Designing a small helical binder for CheW

A binder for this site on the chemotaxis protein CheW from Paenibacillaceae faces a mixed chemical problem. It must cover nonpolar side chains on strands and an adjoining loop, while accommodating a lysine, a histidine and backbone groups that would otherwise bond to water. All structures and effects on binding here are computed, not measured, and may be mistaken.

Target sequence: MLLEQTQFIEFQIDQERYAFYIEDVQEIIKIQVLKQFPHAIPYVKGVINLRGQIVPVVSLRGLFHYREVEPTKDTRIIFVNHNNSIIGVIVDEVQRVASFSTIQPPPEKVGDMKGSTFVGIGVAEDGLVAIIRIGQIL

Starting binder, 78 residues: MTKEELKKKLKELLKQGKIDEIKKLIEENLDTFRENLKELFAEQGGDEFTDEELDTFIKMMMAFDPVLVFLVRQIINQ

Predicted starting complex, target first:
Amino acid sequence: MLLEQTQFIEFQIDQERYAFYIEDVQEIIKIQVLKQFPHAIPYVKGVINLRGQIVPVVSLRGLFHYREVEPTKDTRIIFVNHNNSIIGVIVDEVQRVASFSTIQPPPEKVGDMKGSTFVGIGVAEDGLVAIIRIGQIL
Amino acid sequence: MTKEELKKKLKELLKQGKIDEIKKLIEENLDTFRENLKELFAEQGGDEFTDEELDTFIKMMMAFDPVLVFLVRQIINQ
């Protein structure tokens, strides 16, 4: 007997829809002031102290080669786990916890990115959502 | 090894694209690499970082190859 479907955290970058597996997500917070590195590494914005743990924070806009923008009231940091490491990922907005009835293989390209960057494409009632894992982006 | 010796070895491995060997070299010489990072950041100004903060950052860059490569390039070109 199988009851539960895989759940995701859906978010947006430049109005494009993406999702992380919920099992990869540790926490989501509003953006905060970061302790910044000088001459910032292109995608690395700085570090944050998350309840005593020092966590690096990266810009997903930078990783996806979008133009950087100023944070808004909707800007969030999603903390994700990868290889026993925690990393904060800045996104434009977090939408919802989602389940997808169908997950399709990624196409050859999604925008300017190769399809191999994505785990799959989630099919929702109102459109498509690119499913990613942080280790496949970096 | 010295900071300069580490830089030279990192430069050679980077030219060869041997990312896993770069990671191993940094892990084996963590204290020296941390000092290279401190020197780089001091030259560029900005906030000072504790050893714990730097070690956390080093762990992150080890998990993400593009960040590792970018940072190593900054250090060897210093």

At the outset, binder F41, F49 and F57 gather around target F37 in the loop, and binder E53 forms a salt bridge with target K35. Binder T56 and M60 lie on the strands, and binder F64 reaches toward the target's C-terminus. Each trial edits the template, meaning the best design so far, and is compared with it. Edited positions always belong to the binder.

Trial 1. The edits are F to M at position 49, E to M at 53, F to Y at 57 and F to L at 64. The variant ranks worse and is dropped. It has no reliable pose, so only the old contacts offer clues. M53 cannot keep the salt bridge to target K35, and L64 offers less surface than the ring that met target H82, I87, I134 and L138. Either could contribute.

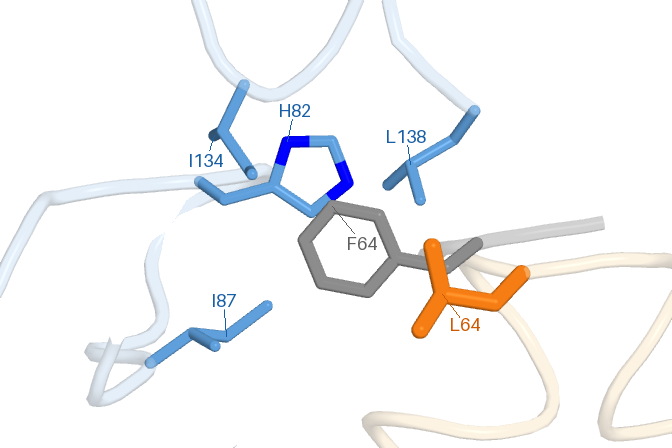
F to L at position 64 beside target H82, I87, I134 and L138; close-ups show the old side chain in gray, the new in orange and target residues in blue. Dashes in these pictures mark polar contacts in a single prediction; the description keeps to bonds found in a majority of the models.

Trial 2. Changing F to Y at position 49 and F to M at 57 gives weaker predicted binding, so the template stays. F49, in a loop, lies along target K35, Q36 and F37, while F57, on helix 4, meets target F37, I41 and V44. Flexible methionine may fill that nonpolar space less well than a ring, but the new pose is uncertain and the two edits cannot be separated.

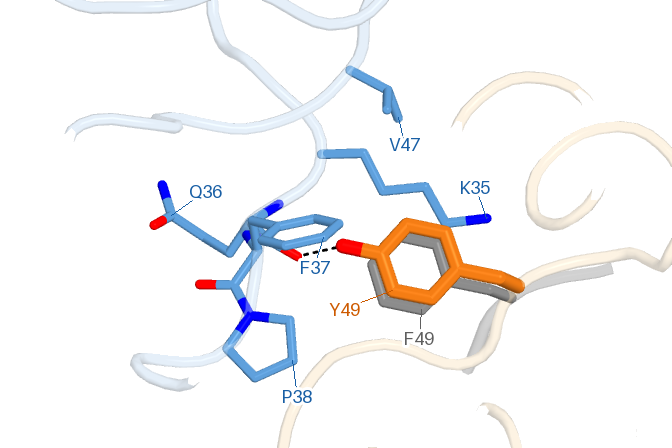
F to Y at position 49, with target K35, Q36, F37, P38 and V47.

Trial 3. This trial combines G to T at position 46, E to H at 48, F to L at 57 and F to K at 64. The set is expected to hurt and is discarded. No dependable pose emerges. Position 48 bonds to target K35 through its backbone, which histidine could also do. Likelier costs are the lost ring at 57 or a stiffer loop without G46, which had grazed target P38.

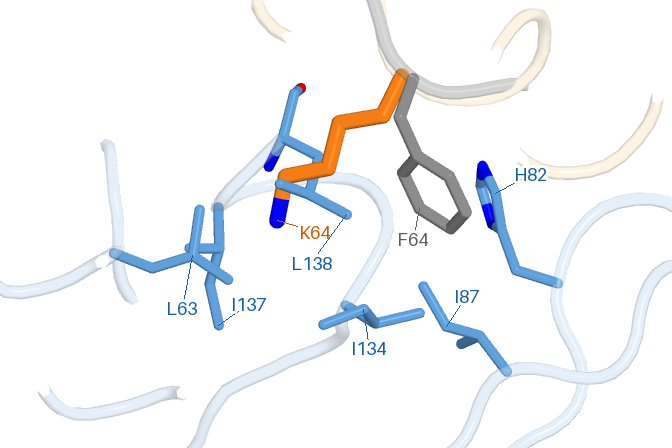
F to K at position 64, overlaid on the earlier pose, with target L63, H82, I87, I134, I137 and L138.

Trial 4. With G to S at position 45 and F to R at 64, the design ranks better and becomes the template. S45 rests against target P38, which glycine only brushed. R64 gives up the phenylalanine's contacts to lie against target Y43 and hydrogen-bond to the backbone of target I137. Arginine plausibly suits this spot by pairing a long stem with a donor tip. The whole pose also shifts: binder L40 reaches target H39, binder F49 reaches target P38, and binder E52 bonds to the backbone of target I54. Binder D47 and F70 lose touch with target K35 and P42, respectively. The gain may therefore be widely spread.

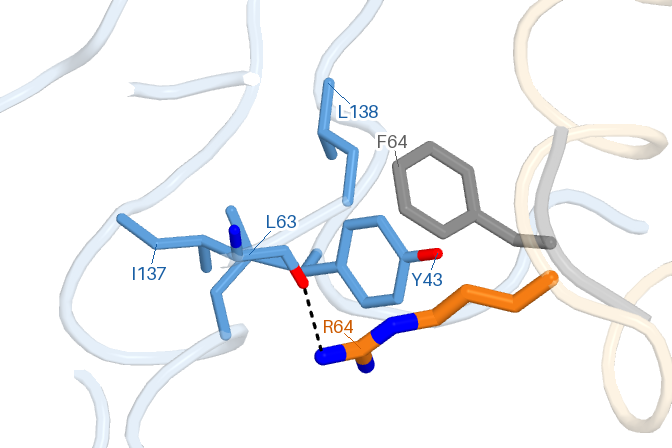
F to R at position 64, with the old binder overlaid on the new pose and target Y43, L63, I137 and L138 drawn.

Trial 5. Next come F to Y at position 49, T to V at 56 and F to Y at 70. Predicted binding is far stronger, and all three are carried forward. Y49 stays against target K35 and F37, leaves P38, and adds a hydrogen bond to the backbone of target Q36. V56 meets target V47, I54 and P56 just as threonine did, but brings no hydroxyl to that greasy patch. Y70, on helix 5, makes fuller contact with target H39. Each could help. Y49 also appeared in trial 2, so that setback may reflect M57 or the earlier template.

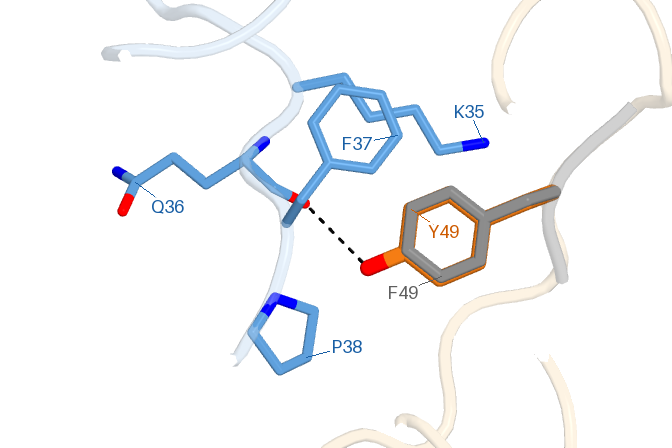
F to Y at position 49, with target K35, Q36, F37 and P38.

Trial 6. Substituting E to Y at position 52 and R to F at 64 ranks far worse, and neither edit is kept. The variant cannot be placed with confidence. E52 had bonded to the backbone of target I54, and R64 to that of target I137. Phenylalanine cannot replace arginine's donor groups, so the return to the original residue may be costly in the shifted pose, as may the bulk of Y52.

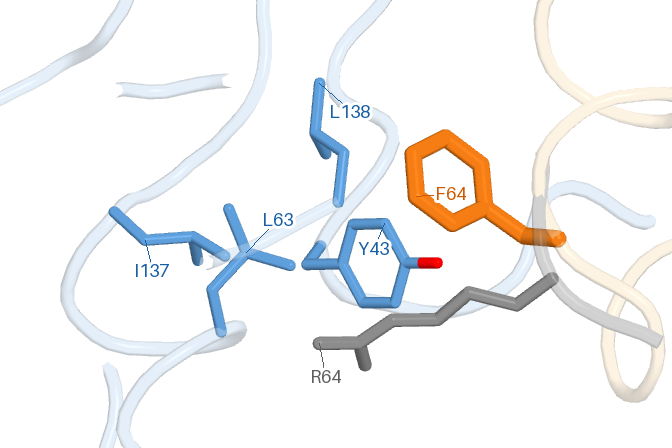
R to F at position 64, overlaid on the earlier pose, with target Y43, L63, I137 and L138.

Trial 7. Here the edits are L to M at position 40, E to R at 52, E to W at 53 and R to T at 64. They are expected to hurt greatly, and the template stands. The pose is unresolved, but the chemistry suggests causes. W53 removes the acid paired with target K35, R52 puts positive charge in the same neighborhood, and T64 is probably too short to reach target I137.

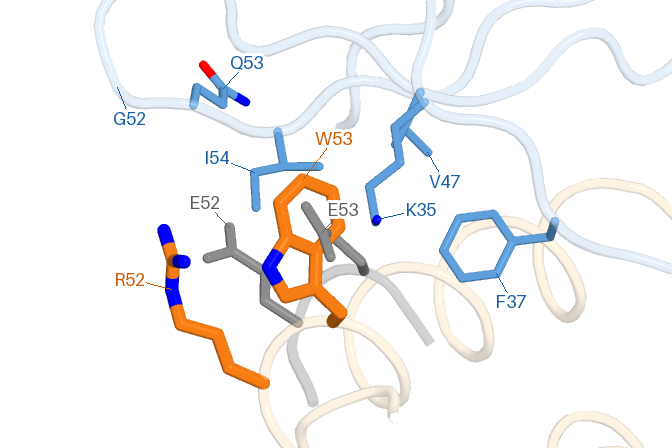
E to W at position 53 and E to R at 52, with target K35, F37, V47, G52, Q53 and I54.

Trial 8. Two side chains are shortened, E to D at position 39 and Q to N at 78. The design ranks about the same, so the template is retained. Neither position touches the target steadily before or after, which fits the result. A hydrogen bond appears between binder Q74 and target H39 without evident benefit.

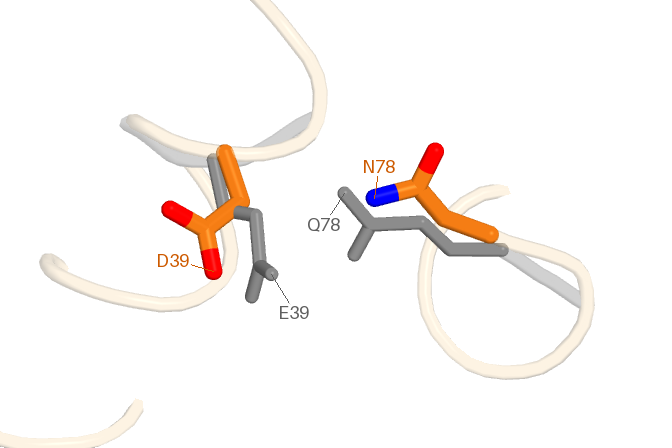
E to D at position 39 and Q to N at 78, with no target residue near enough to draw.

Trial 9. The pair Q to Y at position 44 and V to Y at 56 makes predicted binding much weaker and is rejected. Q44, on helix 3, had leaned on target P38, and V56 had nestled among target V47, I54 and P56. A large ring at either place could push the helices off the surface, though no trustworthy pose is available to show this.

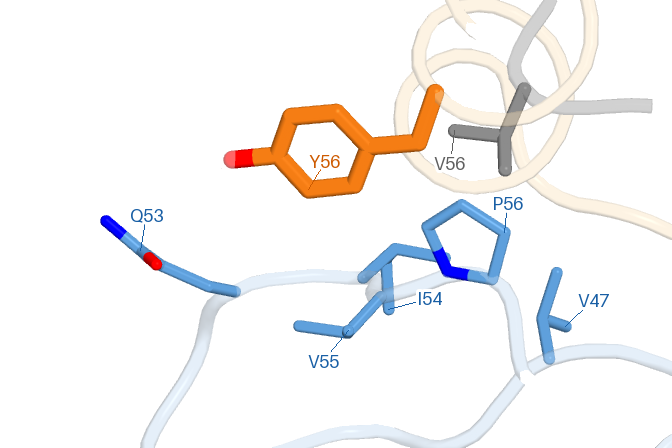
V to Y at position 56, with target V47, Q53, I54, V55 and P56.

Trial 10. Taken together, D to E at position 47, F to M at 57 and Q to E at 74 rank far worse and are not adopted. F57 spanned target F37 and A40, whereas M57 reaches only F37. Nearby, binder M60 loses target V44 and binder M61 loses target A40, suggesting that the ring helps seat helix 4. Binder R64 trades its bond to target I137 for one to Y43. E47 skims target K35, and binder E74 and Y70 engage target H39 more closely, evidently without compensating.

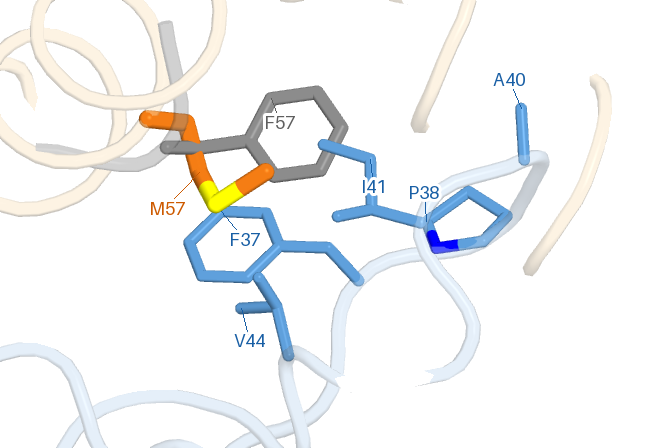
F to M at position 57, with target F37, P38, A40, I41 and V44.

Trial 11. The edits are Q to K at position 44, E to K at 48, Y to F at 49 and V to A at 56. Predicted binding is far weaker, leaving the template in place. F49 regains target P38 but loses the hydrogen bond to Q36, and little A56 reaches only target I54, probably leaving a gap. K48 keeps the backbone bond to target K35 but brings like charges together. K44 adds contact with target H39, and binder F57 and R64 also gain contacts, a reminder that touching more need not help.

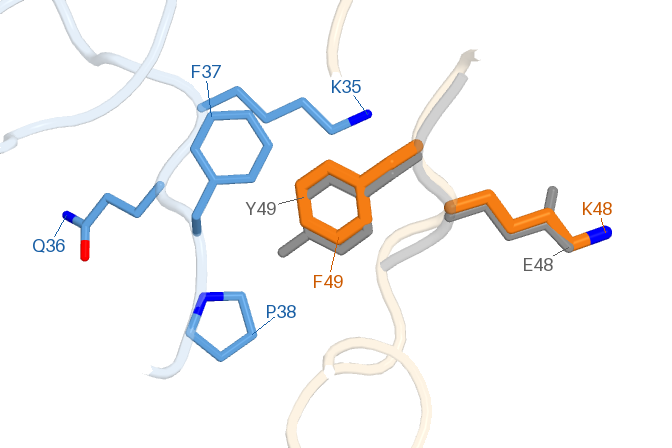
Y to F at position 49 and E to K at 48, with target K35, Q36, F37 and P38.

Trial 12. This variant has K to E at position 8, Q to K at 44, Y to F at 49 and Y to F at 70. It ranks worse and is set aside. Position 8 lies outside the interface. K44 moves from target P38 to H39, F49 again lacks the bond to target Q36, and F70 only grazes target H39. The drop is smaller than in trial 11, which shares K44 and F49, hinting that A56 or K48 added harm there.

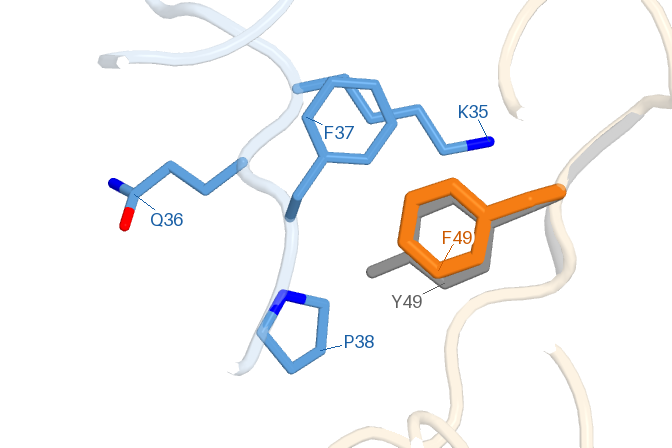
Y to F at position 49, with target K35, Q36, F37 and P38.

Trial 13. After L to N at position 40, F to I at 41, E to M at 52 and Q to K at 74, predicted binding is essentially unchanged, and the template remains. I41 keeps target P38 but loses F37, and M52 touches target I54 without the hydrogen bond. In exchange, N40 bonds to target H39, K74 lies against that histidine, and binder L54 picks up target F37. Gains and losses may cancel, but neither the ring at 41 nor the bond from 52 appears indispensable.

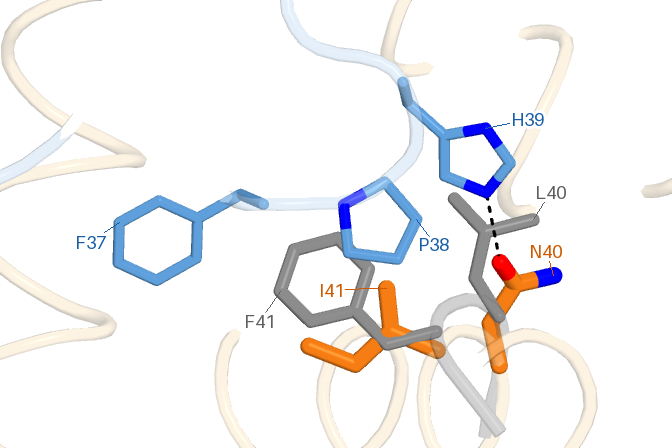
F to I at position 41 and L to N at 40, with target F37, P38 and H39.

Trial 14. The combination of L to Y at position 40, E to L at 48, Y to E at 49 and E to R at 53 is expected to hurt badly and is not kept. Its pose is unreliable. E49 removes the ring that covered target K35 and F37, and R53 replaces attraction to that lysine with likely repulsion, so both are reasonable suspects.

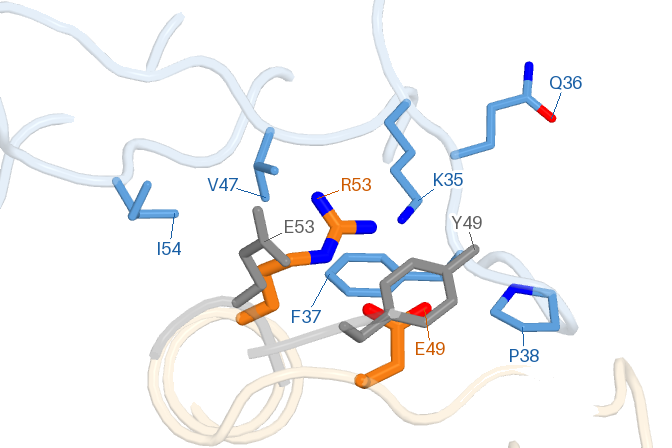
E to R at position 53 and Y to E at 49, with target K35, Q36, F37, P38, V47 and I54.

Trial 15. The edits are E to A at position 43, D to E at 47, M to I at 60 and Q to N at 78. This design ranks better and takes over as the template. I60 keeps methionine's contacts with target V44 and P56 and adds V58, so its branched shape may fit the strand surface more closely. E47 comes just within reach of target K35, while A43 and N78 make no lasting contact. I60 is the most direct explanation, although it is not tested alone.

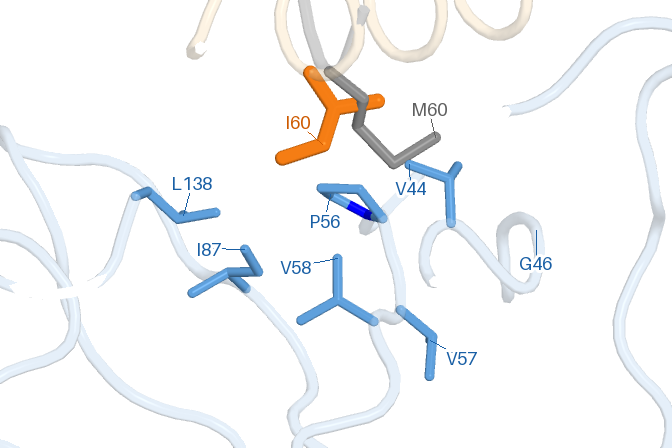
M to I at position 60, with target V44, G46, P56, V57, V58, I87 and L138.

Trial 16. With E to D at position 47, Y to P at 49, V to L at 56 and M to W at 61, the variant ranks far worse and is dropped. No clear pose is found. Proline cannot supply tyrosine's aromatic surface or hydroxyl. L56 may crowd the patch around target I54, and W61 may be too large where methionine met target A40 and I41.

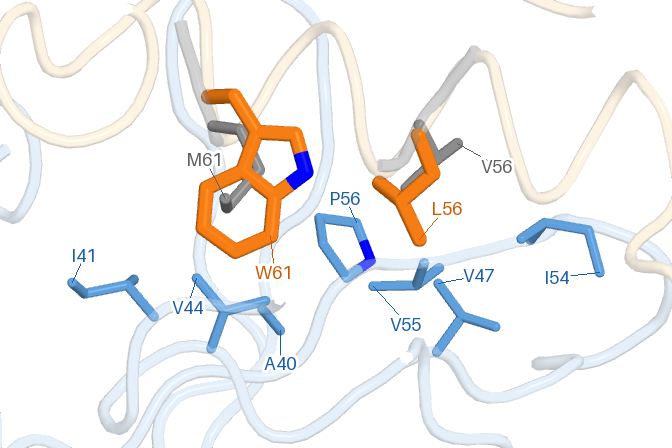
V to L at position 56 and M to W at 61, overlaid on the earlier pose, with target A40, I41, V44, V47, I54, V55 and P56.

Trial 17. Changing F to M at position 57 and Q to E at 74 leaves predicted binding far weaker, and the template holds. As in trial 10, M57 keeps target F37 but loses A40, while E74 settles against target H39. Binder E52 loses its bond to target I54, and binder E53 pulls away from target F37 and I54. This again suggests that the ring seats helix 4, although E74 could share the blame.

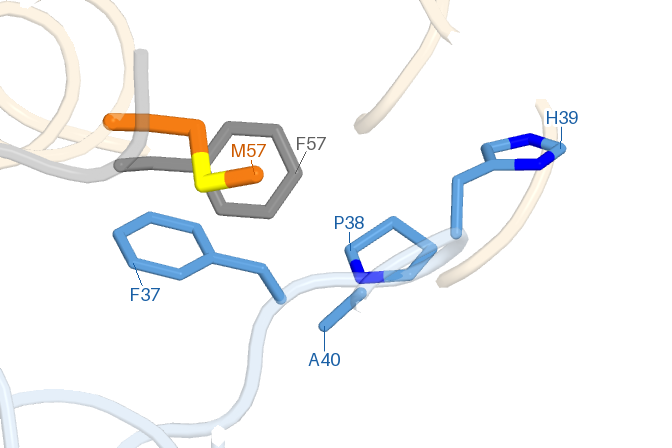
F to M at position 57, with target F37, P38, H39 and A40.

The best design overall comes from trial 15 and carries the edits of trials 4, 5 and 15. It ranks far better than the start, and its interface is predicted with confidence.

Final binder: MTKEELKKKLKELLKQGKIDEIKKLIEENLDTFRENLKELFAAQSGEEYTDEELDVFIKIMMARDPVLVYLVRQIINN

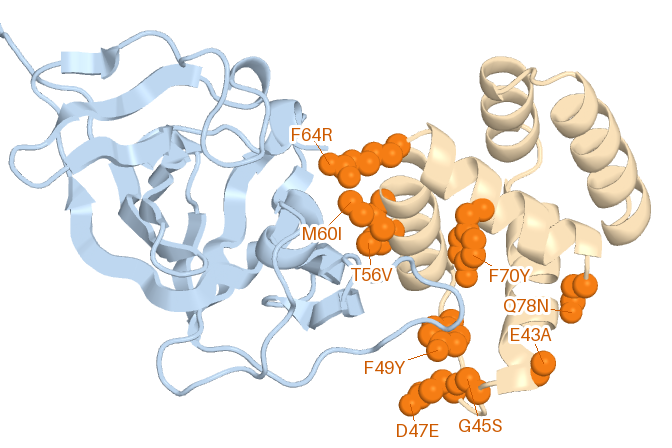
The final complex, with the target in pale blue, the binder in pale orange and side chains that differ from the start as orange spheres.

The predictions favor a closely fitted nonpolar center with a few well-placed polar groups, though every inference comes from combined edits. Against the target's loop, they favor binder F57 beside target F37 and A40, with binder M61 next to it, and binder Y49 to supply both a ring and a hydrogen bond to the backbone of target Q36. Against the strands, they favor compact branched side chains: binder V56 on target V47, I54 and P56, and binder I60 on target V44, P56 and V58. At the margins, they favor an acid at binder position 53 for target K35 and arginine at binder position 64 for the backbone of target I137.

Binder positions 40, 41, 52 and 74 tolerate some change, and 39 and 78 appear to matter little. The predictions argue against removing the rings at binder positions 49 and 57, making position 56 larger or smaller, and placing positive charge near target K35.